# A helical minibinder against immunity protein Imm1

The target was the bacterial immunity protein Imm1: MIQLPIYEEFAHWLDDLLENNEMPEETQAYCFNLYEESDEDHIYGVQLVAAGEFDPGDKEGEWACEEVWSSGENIFTVDTSDEDDTGWSHAQELFREMAEEYLRNGKYADVIKGAKGIAMGFVDGDLEIIG

The starting design was a 94-residue minibinder: GEEEEQIRRIIKRNLKLALRLQNEVELMEAEGASEEEIEAYIRESVQAIYEEFLRRIAPFPERREEIKARALEALKEHLDPELLLHFEVVFEGN

Here is the predicted structure of the unmutated complex.
Amino acid sequence: MIQLPIYEEFAHWLDDLLENNEMPEETQAYCFNLYEESDEDHIYGVQLVAAGEFDPGDKEGEWACEEVWSSGENIFTVDTSDEDDTGWSHAQELFREMAEEYLRNGKYADVIKGAKGIAMGFVDGDLEIIG
Amino acid sequence: GEEEEQIRRIIKRNLKLALRLQNEVELMEAEGASEEEIEAYIRESVQAIYEEFLRRIAPFPERREEIKARALEALKEHLDPELLLHFEVVFEGN
């Protein structure tokens, strides 16, 4: 279950990105790139990327390396250090739930859903298709 | 096996951090940052990315040069040539 305050912060971050940036015409897909922002801390981040390719059969996600636009260093972060589960798998589930909720009810969900596909995952792992 | 999967993850993360830097540089250019500001940011960022890469490959000392070569090949495949040159300098300087 998504806790309302954290989702509202995520949605505001994504609203600002989508309001203030025009996506390139060559955009084929969107990817929510997840990062371990600190090697030893429990801080995780998400970056929005517009990809110029989409190949859902490529689970390793080479297609997502064709980044035609991204939010760069504008990263939305979550600190799990005070939680019972501080690990990356929990963080991944949290980000998935927030992204999926945005796709259902977010202010600019139609911009993202207009692409051929939507993926997410830690940058050093496999991608999953969420839309 | 597990070791090779860890190495592939390290290389992929290194590439993604480099692409994140490339996109940030493009944003800096669009916002009118000077060439001097951009160059300084690139040098500092490339150094930080490389230092993390070295730390992550430290558990695999017998494969260090192999992993560096693979990481550089991935960068060559995706980065603009000017940014790639900065990475090549730090990879050569060790």

The site was acidic, spanning target strands bearing Tyr35, Glu37 and Glu67, a helical segment around Cys65, and loops carrying Glu60, Glu73 and Val123 to Asp126. The binder met it mainly through helix 1.

All binding outcomes below came from scoring the interfaces of predicted structures, and nothing was measured. Each round made several replacements in the best binder so far, called the baseline.

## Round 1

Lys12His, Lys16Ala, Leu17Lys and Asn23Leu altered helix 1. Lys12 had hydrogen-bonded to the target backbone at Glu60 and Gly125. Lys16 had formed a salt bridge with target Glu67 and, like Leu17, touched target Tyr35, while Asn23 had bonded to target Glu67 and Ser70.

In predicted binding, the variant fell far short of the baseline. It could not be placed reliably, perhaps because several polar links were removed together.

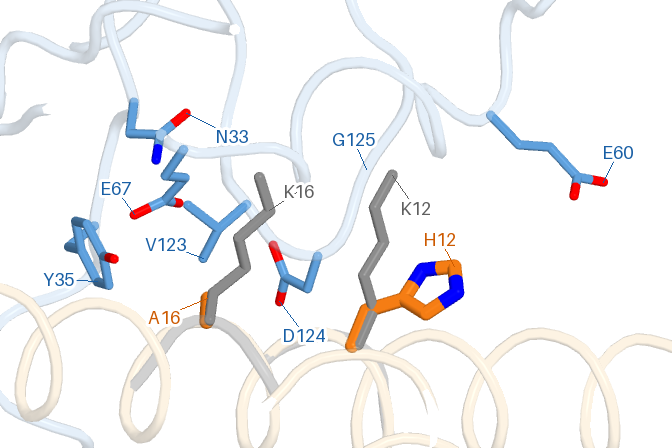
Lys16Ala and Lys12His are overlaid on the earlier pose near target Tyr35, Glu60 and Glu67, with old side chains gray, new ones orange and target residues blue. These views use one predicted model apiece and draw its polar contacts as dashes; the description keeps to bonds found in a majority of the models.

## Round 2

Leu17Trp and Leu21His in helix 1 accompanied Asp80Met in a loop. Only Leu17 had made steady contact, with target Tyr35.

These replacements were predicted to enhance affinity greatly, and all entered the baseline. Trp17 lay against target Tyr35, His21 grazed target Glu73, and Met80 made no steady contact. Binder Arg8 and Arg9 gained salt bridges to target Glu60 and Asp126 respectively, although Asn23 lost its hydrogen bonds. The broad indole may have seated the helix better, but its contribution was not isolated.

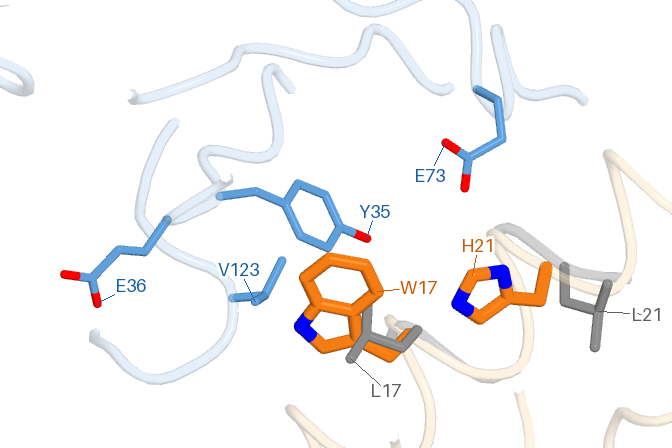
Leu17Trp and Leu21His appear beside target Tyr35 and Glu73.

## Round 3

His21Leu, Asn23Gly and Glu24Gln changed residues lying by target Gly72 and Glu73. Arg56Lys, in helix 2, changed a salt-bridge partner of target Asp124.

Modelled binding was much weaker than the baseline's, with no dependable pose. Losing the polar group at binder position 21 or the reach of Arg56 might have contributed.

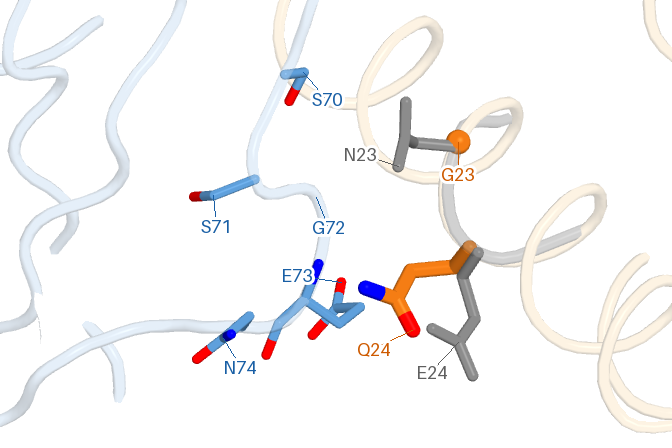
Asn23Gly and Glu24Gln are overlaid on the earlier pose near target Ser70 to Asn74.

## Round 4

This round combined Arg8Leu, Arg20Lys and Glu24Asp. Arg8 had paired with target Glu60, and Glu24 had touched target Glu73. Arg20 had rested against target Tyr35 and Ile75 while bridging target Glu37 and Glu73.

The set was a large loss for predicted binding and left the interface uncertain. Lysine kept the charge at position 20, but possibly lacked the breadth of arginine's guanidinium group for engaging both carboxylates.

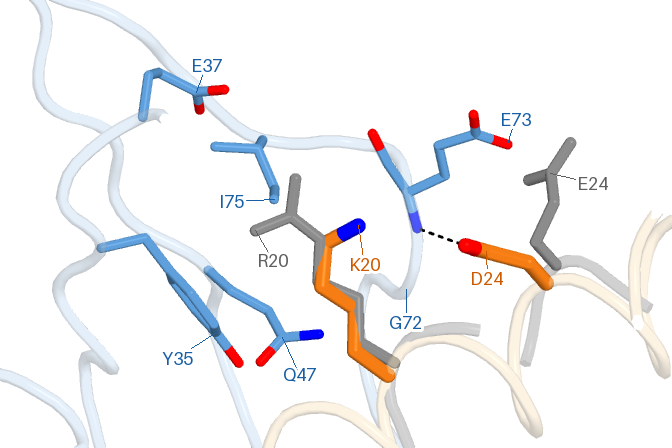
Arg20Lys and Glu24Asp appear with target Tyr35, Glu37 and Glu73.

## Round 5

Arg9Tyr, Lys12Ile, His21Gln and Tyr41Phe came next. Arg9 had paired with target Asp126, and Lys12 had bonded to the target backbone. His21 and Tyr41, the latter in helix 2, had brushed target Glu73.

This binder was predicted to bind about as strongly as the baseline, which was retained. Tyr9 lay along target Asp124 to Asp126 and hydrogen-bonded to the latter, Ile12 met target Glu60 and Glu62, and Gln21 bonded to target Glu73. Phe41 made no steady contact, and Lys16 exchanged target Glu67 for Asn33. New packing and hydrogen bonds apparently offset the lost charges.

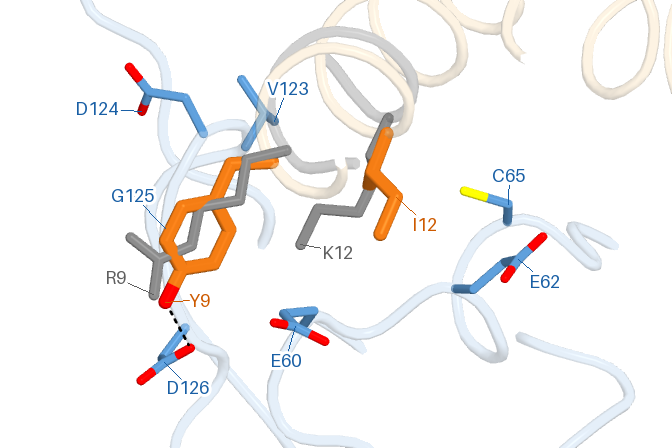
Arg9Tyr and Lys12Ile appear with target Glu60, Glu62 and Asp126.

## Round 6

Arg9Lys, Arg13Val, Leu15Ile and Arg20Val ran along helix 1. Arg9 and Arg13 had met the target's Asp124 loop, Leu15 its Cys65, and Arg20 its Glu37 and Glu73.

The variant's computed binding trailed the baseline's badly, and no reliable pose emerged. Short, uncharged valine probably could not stand in for Arg20, and β-branched residues also tend to destabilize helices.

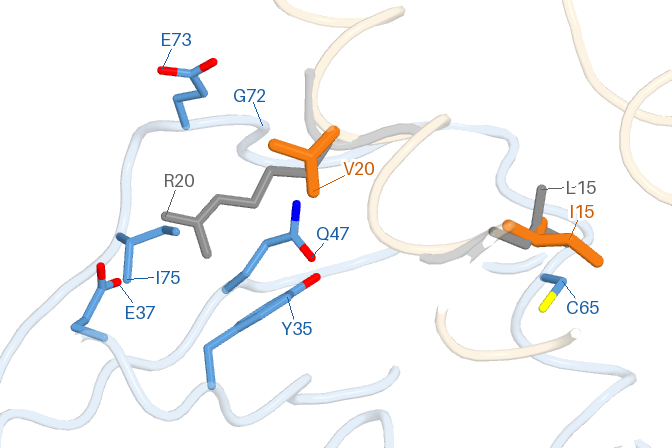
Arg20Val and Leu15Ile appear with target Glu37, Cys65 and Glu73.

## Round 7

The replacements were Glu5Met, Arg8Ile, Lys16Glu and Glu24Thr. Glu5 and Arg8 had lain near target Glu60, and Glu24 against target Glu73. Lys16 had touched target Cys65 and Val123, bonding to the target's Ala64 backbone and Glu67.

Together they were predicted to reduce affinity sharply, and the contacts were unresolved. Reversing the charge of Lys16 amid acidic residues was a plausible cause.

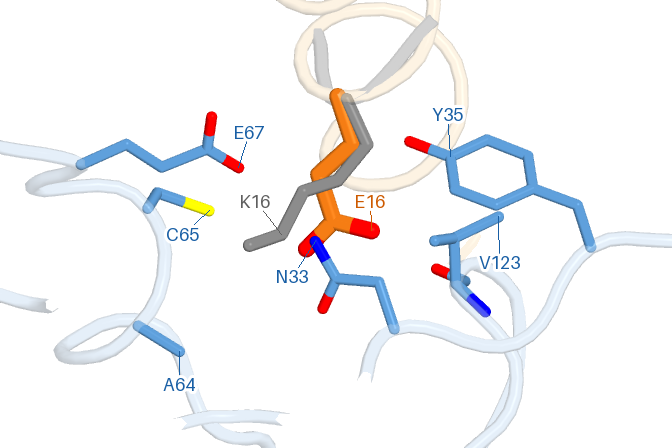
Lys16Glu is overlaid on the earlier pose near target Ala64, Cys65 and Glu67.

## Round 8

Arg8Gln, Arg9Gln and Arg20Met replaced the salt-bridge partners of target Glu60, Asp126, and Glu37 with Glu73, respectively.

Predicted binding was far weaker than that of the baseline. Gln8 still touched target Glu60, Gln9 hydrogen-bonded to target Asp126, and Met20 rested against target Tyr35, Gly72 and Glu73. Contact survived without these salt bridges, suggesting that filling the space was insufficient.

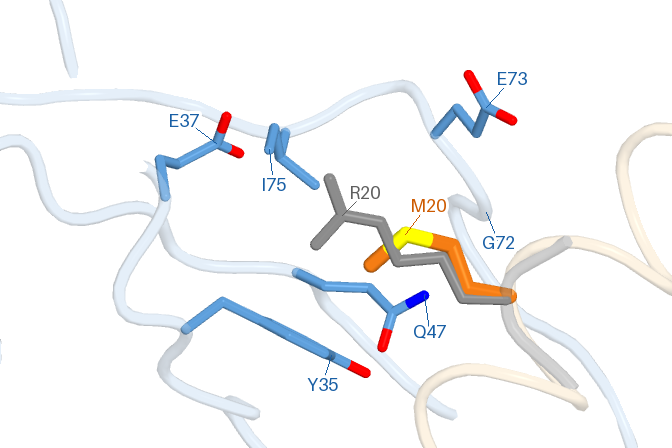
Arg20Met appears among target Tyr35, Glu37, Gly72 and Glu73.

## Round 9

Lys16Ile and Asn23Leu joined Tyr41Lys and, in helix 3, His78Tyr. Lys16 had bonded to target Ala64 and Glu67, and Asn23 had touched target Gly72. Tyr41 and His78 had made only glancing contacts.

The combination was a heavy loss for modelled binding and gave no trustworthy pose. Isoleucine presumably lacked the reach and polar tip of Lys16.

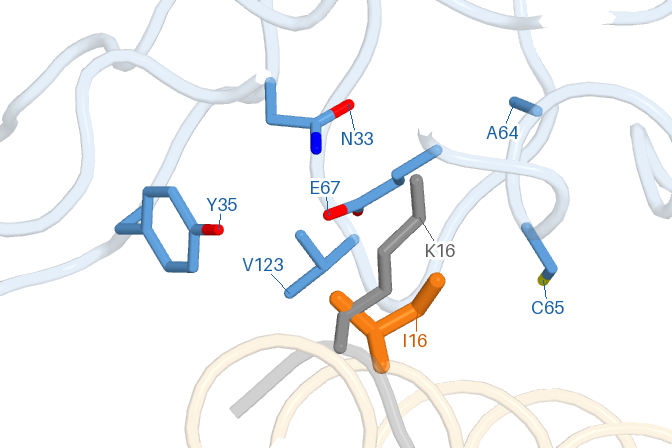
Lys16Ile appears with target Tyr35, Cys65, Glu67 and Val123.

## Round 10

Arg13Tyr and Lys16Tyr replaced neighbours of target Val123, while Tyr41Phe altered a light contact with target Glu73.

This binder was expected to bind much more weakly than the baseline, and its placement was uncertain. Because Phe41 had been tolerated in round 5, the exchange of flexible cations for bulky rings was the likelier cause.

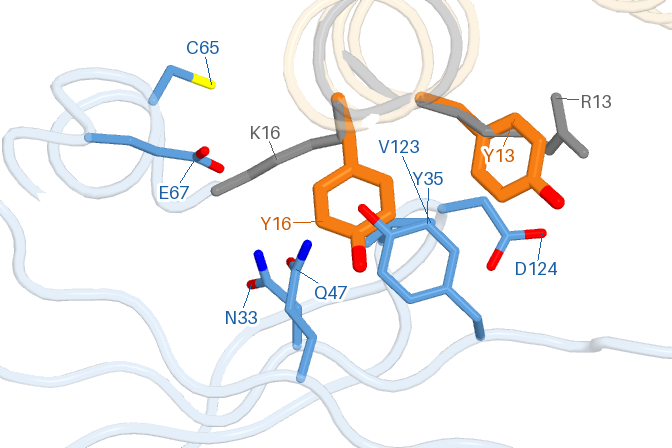
Lys16Tyr and Arg13Tyr are overlaid on the earlier pose near target Tyr35, Val123 and Asp124.

## Round 11

Lys16Gln, Trp17Asp and His21Leu changed residues that had met target Glu67, Tyr35 and Glu73, respectively.

The variant greatly underperformed the baseline in predicted binding and found no settled pose. It lost a cation and an aromatic surface while gaining a carboxylate, any of which could have suited this acidic site poorly.

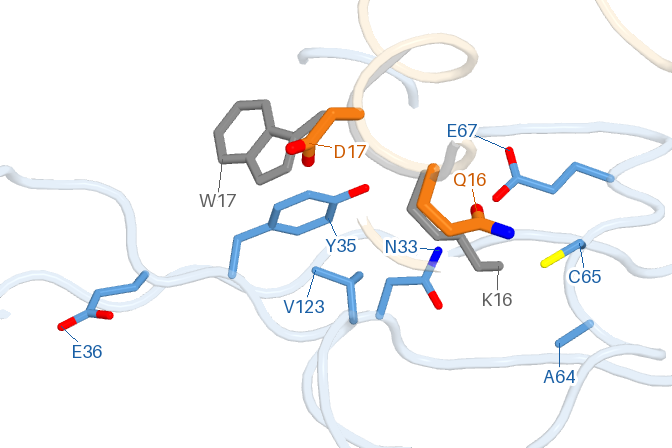
Lys16Gln and Trp17Asp are overlaid on the earlier pose near target Tyr35, Glu36 and Glu67.

## Round 12

Asn23Gly, Glu24Gln, Leu27His and His78Tyr were combined. Asn23 and Glu24 had touched target Gly72 and Glu73, respectively. Leu27 had lacked steady contact, and His78 had skimmed target Cys65 and Glu66.

The set was predicted to enhance affinity and became the new baseline. Gln24 hydrogen-bonded to the backbone of target Glu73, and His27 reached target Trp69 and the Ser70 backbone. Tyr78 settled against target Cys65 and Glu66, while Gly23 made only slight contact. Binder His21 gained a bond to target Glu73, and Lys16 traded target Ala64 and Glu67 for Asn33.

A wider interface and one less acid beside target Glu73 may explain the gain. Gly23 and Gln24 had also appeared in round 3, so the accompanying replacements evidently mattered.

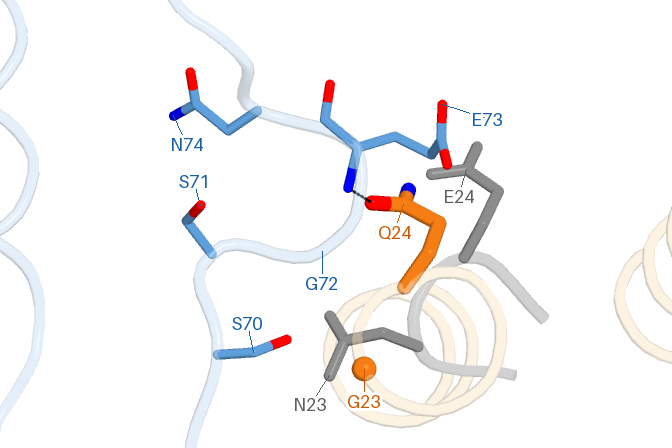
Glu24Gln and Asn23Gly appear beside target Ser70 to Asn74.

## Round 13

Arg9Ile, Gln24Arg and Tyr78Arg followed. Arg9 had bonded to target Asp124 and Asp126, Gln24 had bonded to target Glu73, and Tyr78 had covered target Cys65 and Glu66.

Computed binding was far below the baseline's. Ile9 and Arg24 kept contact but lost their predecessors' polar bonds, and Arg78 paired with target Glu66. That salt bridge apparently could not repay the lost bonds and aromatic packing.

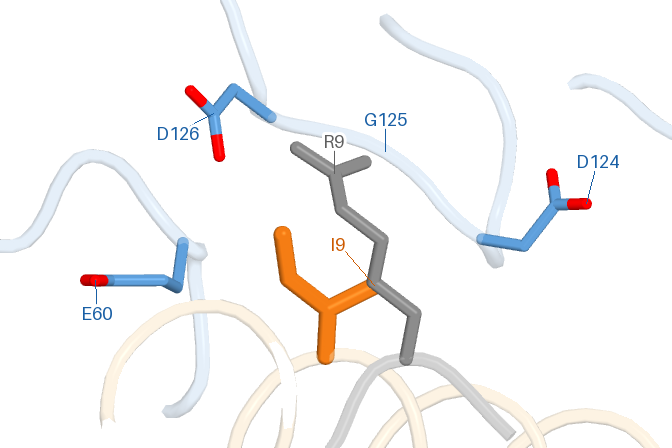
Arg9Ile appears with target Glu60 and Asp124 to Asp126.

## Round 14

The round combined Arg9Asn, Lys12Arg, Leu19Lys and Arg20Lys. Arg9 and Lys12 had bonded to the target's Gly125 loop, Leu19 had touched its Cys65 and Glu67, and Arg20 had bridged its Glu37 and Glu73.

The result was a large predicted loss, without a credible pose. As in round 4, lysine may have been an inadequate substitute for Arg20, though losing nonpolar Leu19 could also have mattered.

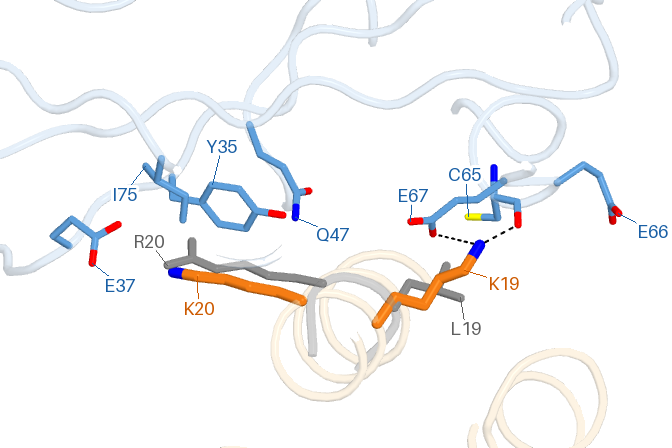
Arg20Lys and Leu19Lys appear with target Tyr35, Glu37, Cys65 and Glu67.

## Round 15

Lys16Tyr, Leu19Asn and Gln24Tyr altered helix 1. Lys16 had bonded to target Asn33, Leu19 had adjoined target Cys65, and Gln24 had bonded to target Glu73.

This binder was predicted to bind far more weakly than the baseline. Its contacts were undefined, but as in round 10, a ring may have fitted poorly where slender Lys16 had lain.

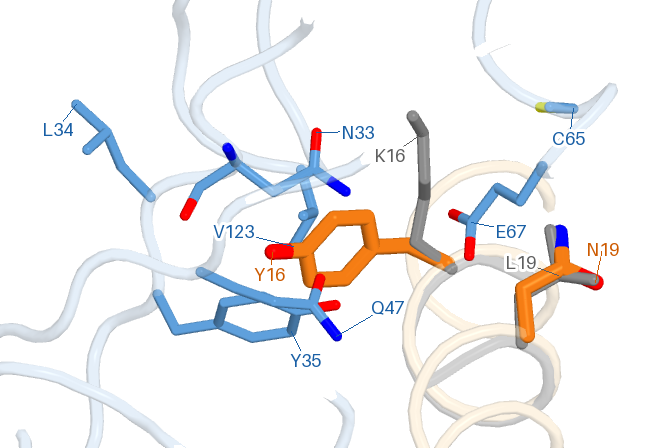
Lys16Tyr and Leu19Asn are overlaid on the earlier pose near target Asn33, Cys65 and Glu67.

## Round 16

Lys12Arg, Arg20Leu, Gly23Ser and Gln24Asn were tested. Lys12 and Gln24 had bonded to the target backbone, Arg20 had bridged target Glu37 and Glu73, and Gly23 had grazed target Ser70 and Gly72.

The variant's modelled binding lagged far behind the baseline's. Arg12 and Ser23 reproduced the earlier contacts, but Leu20 lost the salt bridges and the shorter Asn24 lost the backbone bond. Those losses were the likeliest causes, along with binder Lys16 losing its hydrogen bonds.

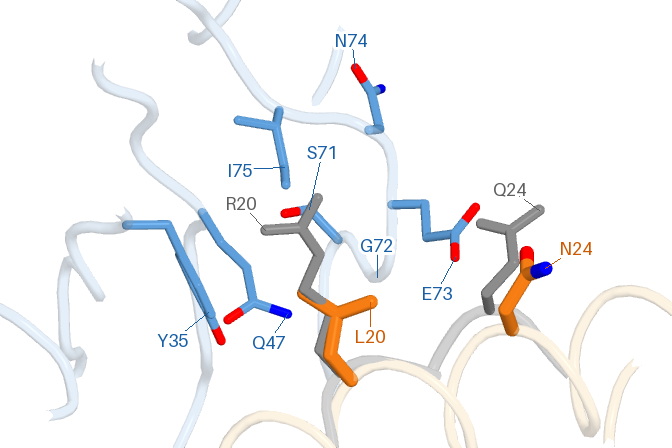
Arg20Leu and Gln24Asn appear with target Tyr35, Gly72 and Glu73.

## Round 17

Arg8Lys, Lys16Glu, Trp17Tyr and Gly23Val came together. Arg8 and Gly23 had made slight contacts, whereas Lys16 had bonded to target Asn33 and Trp17 had leaned on target Tyr35.

These replacements were predicted to reduce affinity severely, leaving no reliable pose. As in round 7, the acidic site may have repelled Glu16.

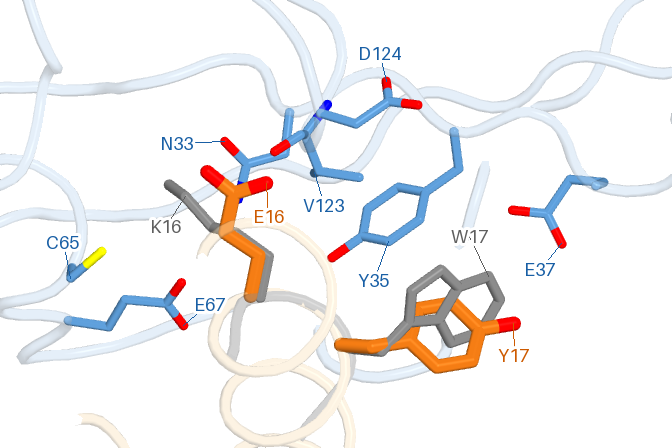
Lys16Glu and Trp17Tyr are overlaid on the earlier pose near target Asn33, Tyr35 and Glu67.

## Round 18

The replacements were Lys12Arg, Arg13Asn, Leu15Glu and Tyr78Phe. Lys12 had bonded to target Glu60 and Gly125, Arg13 had touched target Asp124, and Leu15 and Tyr78 had adjoined target Cys65.

Expected binding was much weaker than the baseline's, and the pose was doubtful. Since Arg12 had kept the backbone bonds in round 16, suspicion fell on the others, particularly the acid replacing nonpolar Leu15.

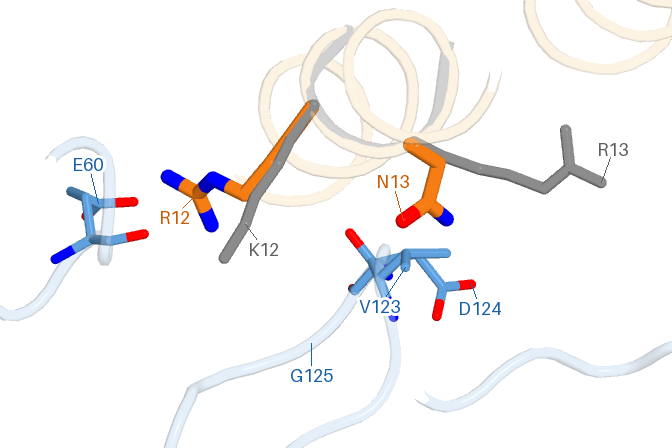
Arg13Asn and Lys12Arg are overlaid on the earlier pose near target Glu60, Asp124 and Gly125.

## Round 19

Arg9Glu, Arg20Glu and Arg56Met each replaced an arginine. Arg9 had paired with target Asp126, Arg20 with target Glu37 and Glu73, and Arg56 had just reached target Asp124.

This was a major loss for predicted binding, with no convincing placement. Carboxylates facing the target's own probably turned attraction into repulsion.

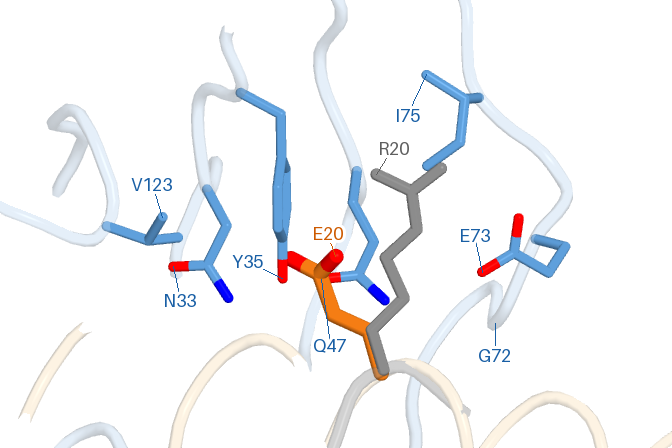
Arg20Glu is overlaid on the earlier pose near target Tyr35, Gln47 and Glu73.

## The resulting design and the site's preferences

The best design came from round 12: GEEEEQIRRIIKRNLKWALRHQGQVEHMEAEGASEEEIEAYIRESVQAIYEEFLRRIAPFPERREEIKARALEALKEYLMPELLLHFEVVFEGN

It carried Leu17Trp, Leu21His, Asn23Gly, Glu24Gln, Leu27His, His78Tyr and Asp80Met. Its interface was confidently modelled, and its predicted binding far exceeded that of the starting design.

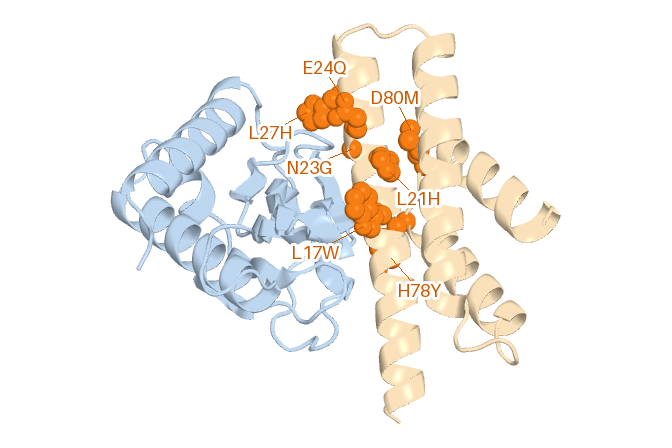
The final complex shows the target in pale blue and the binder in pale orange, with side chains that differ from the start as orange spheres.

The predictions favored a basic helix centred on binder Lys16 and Arg20. Lys16 supplied a slender chain against target Cys65 and Val123 and a hydrogen bond to target Asn33, while Arg20 bridged target Glu37 and Glu73. Every variant replacing either fared far worse, although neither was ever changed alone. Binder positions 9 and 12 were more permissive, accepting tyrosine and isoleucine in a variant that kept a polar bond to target Asp126.

Around this centre, the favored binder placed Trp17 against target Tyr35, and Leu15, Leu19 and Tyr78 around target Cys65. Its His21, Gln24 and His27 offered hydrogen bonds to the target's Ser70 to Glu73 stretch. These residues were supported as combinations, not individually. The predictions disfavored sets that put acids on the contact face, made the contacting leucines polar, or exchanged Arg20 for another residue, even lysine.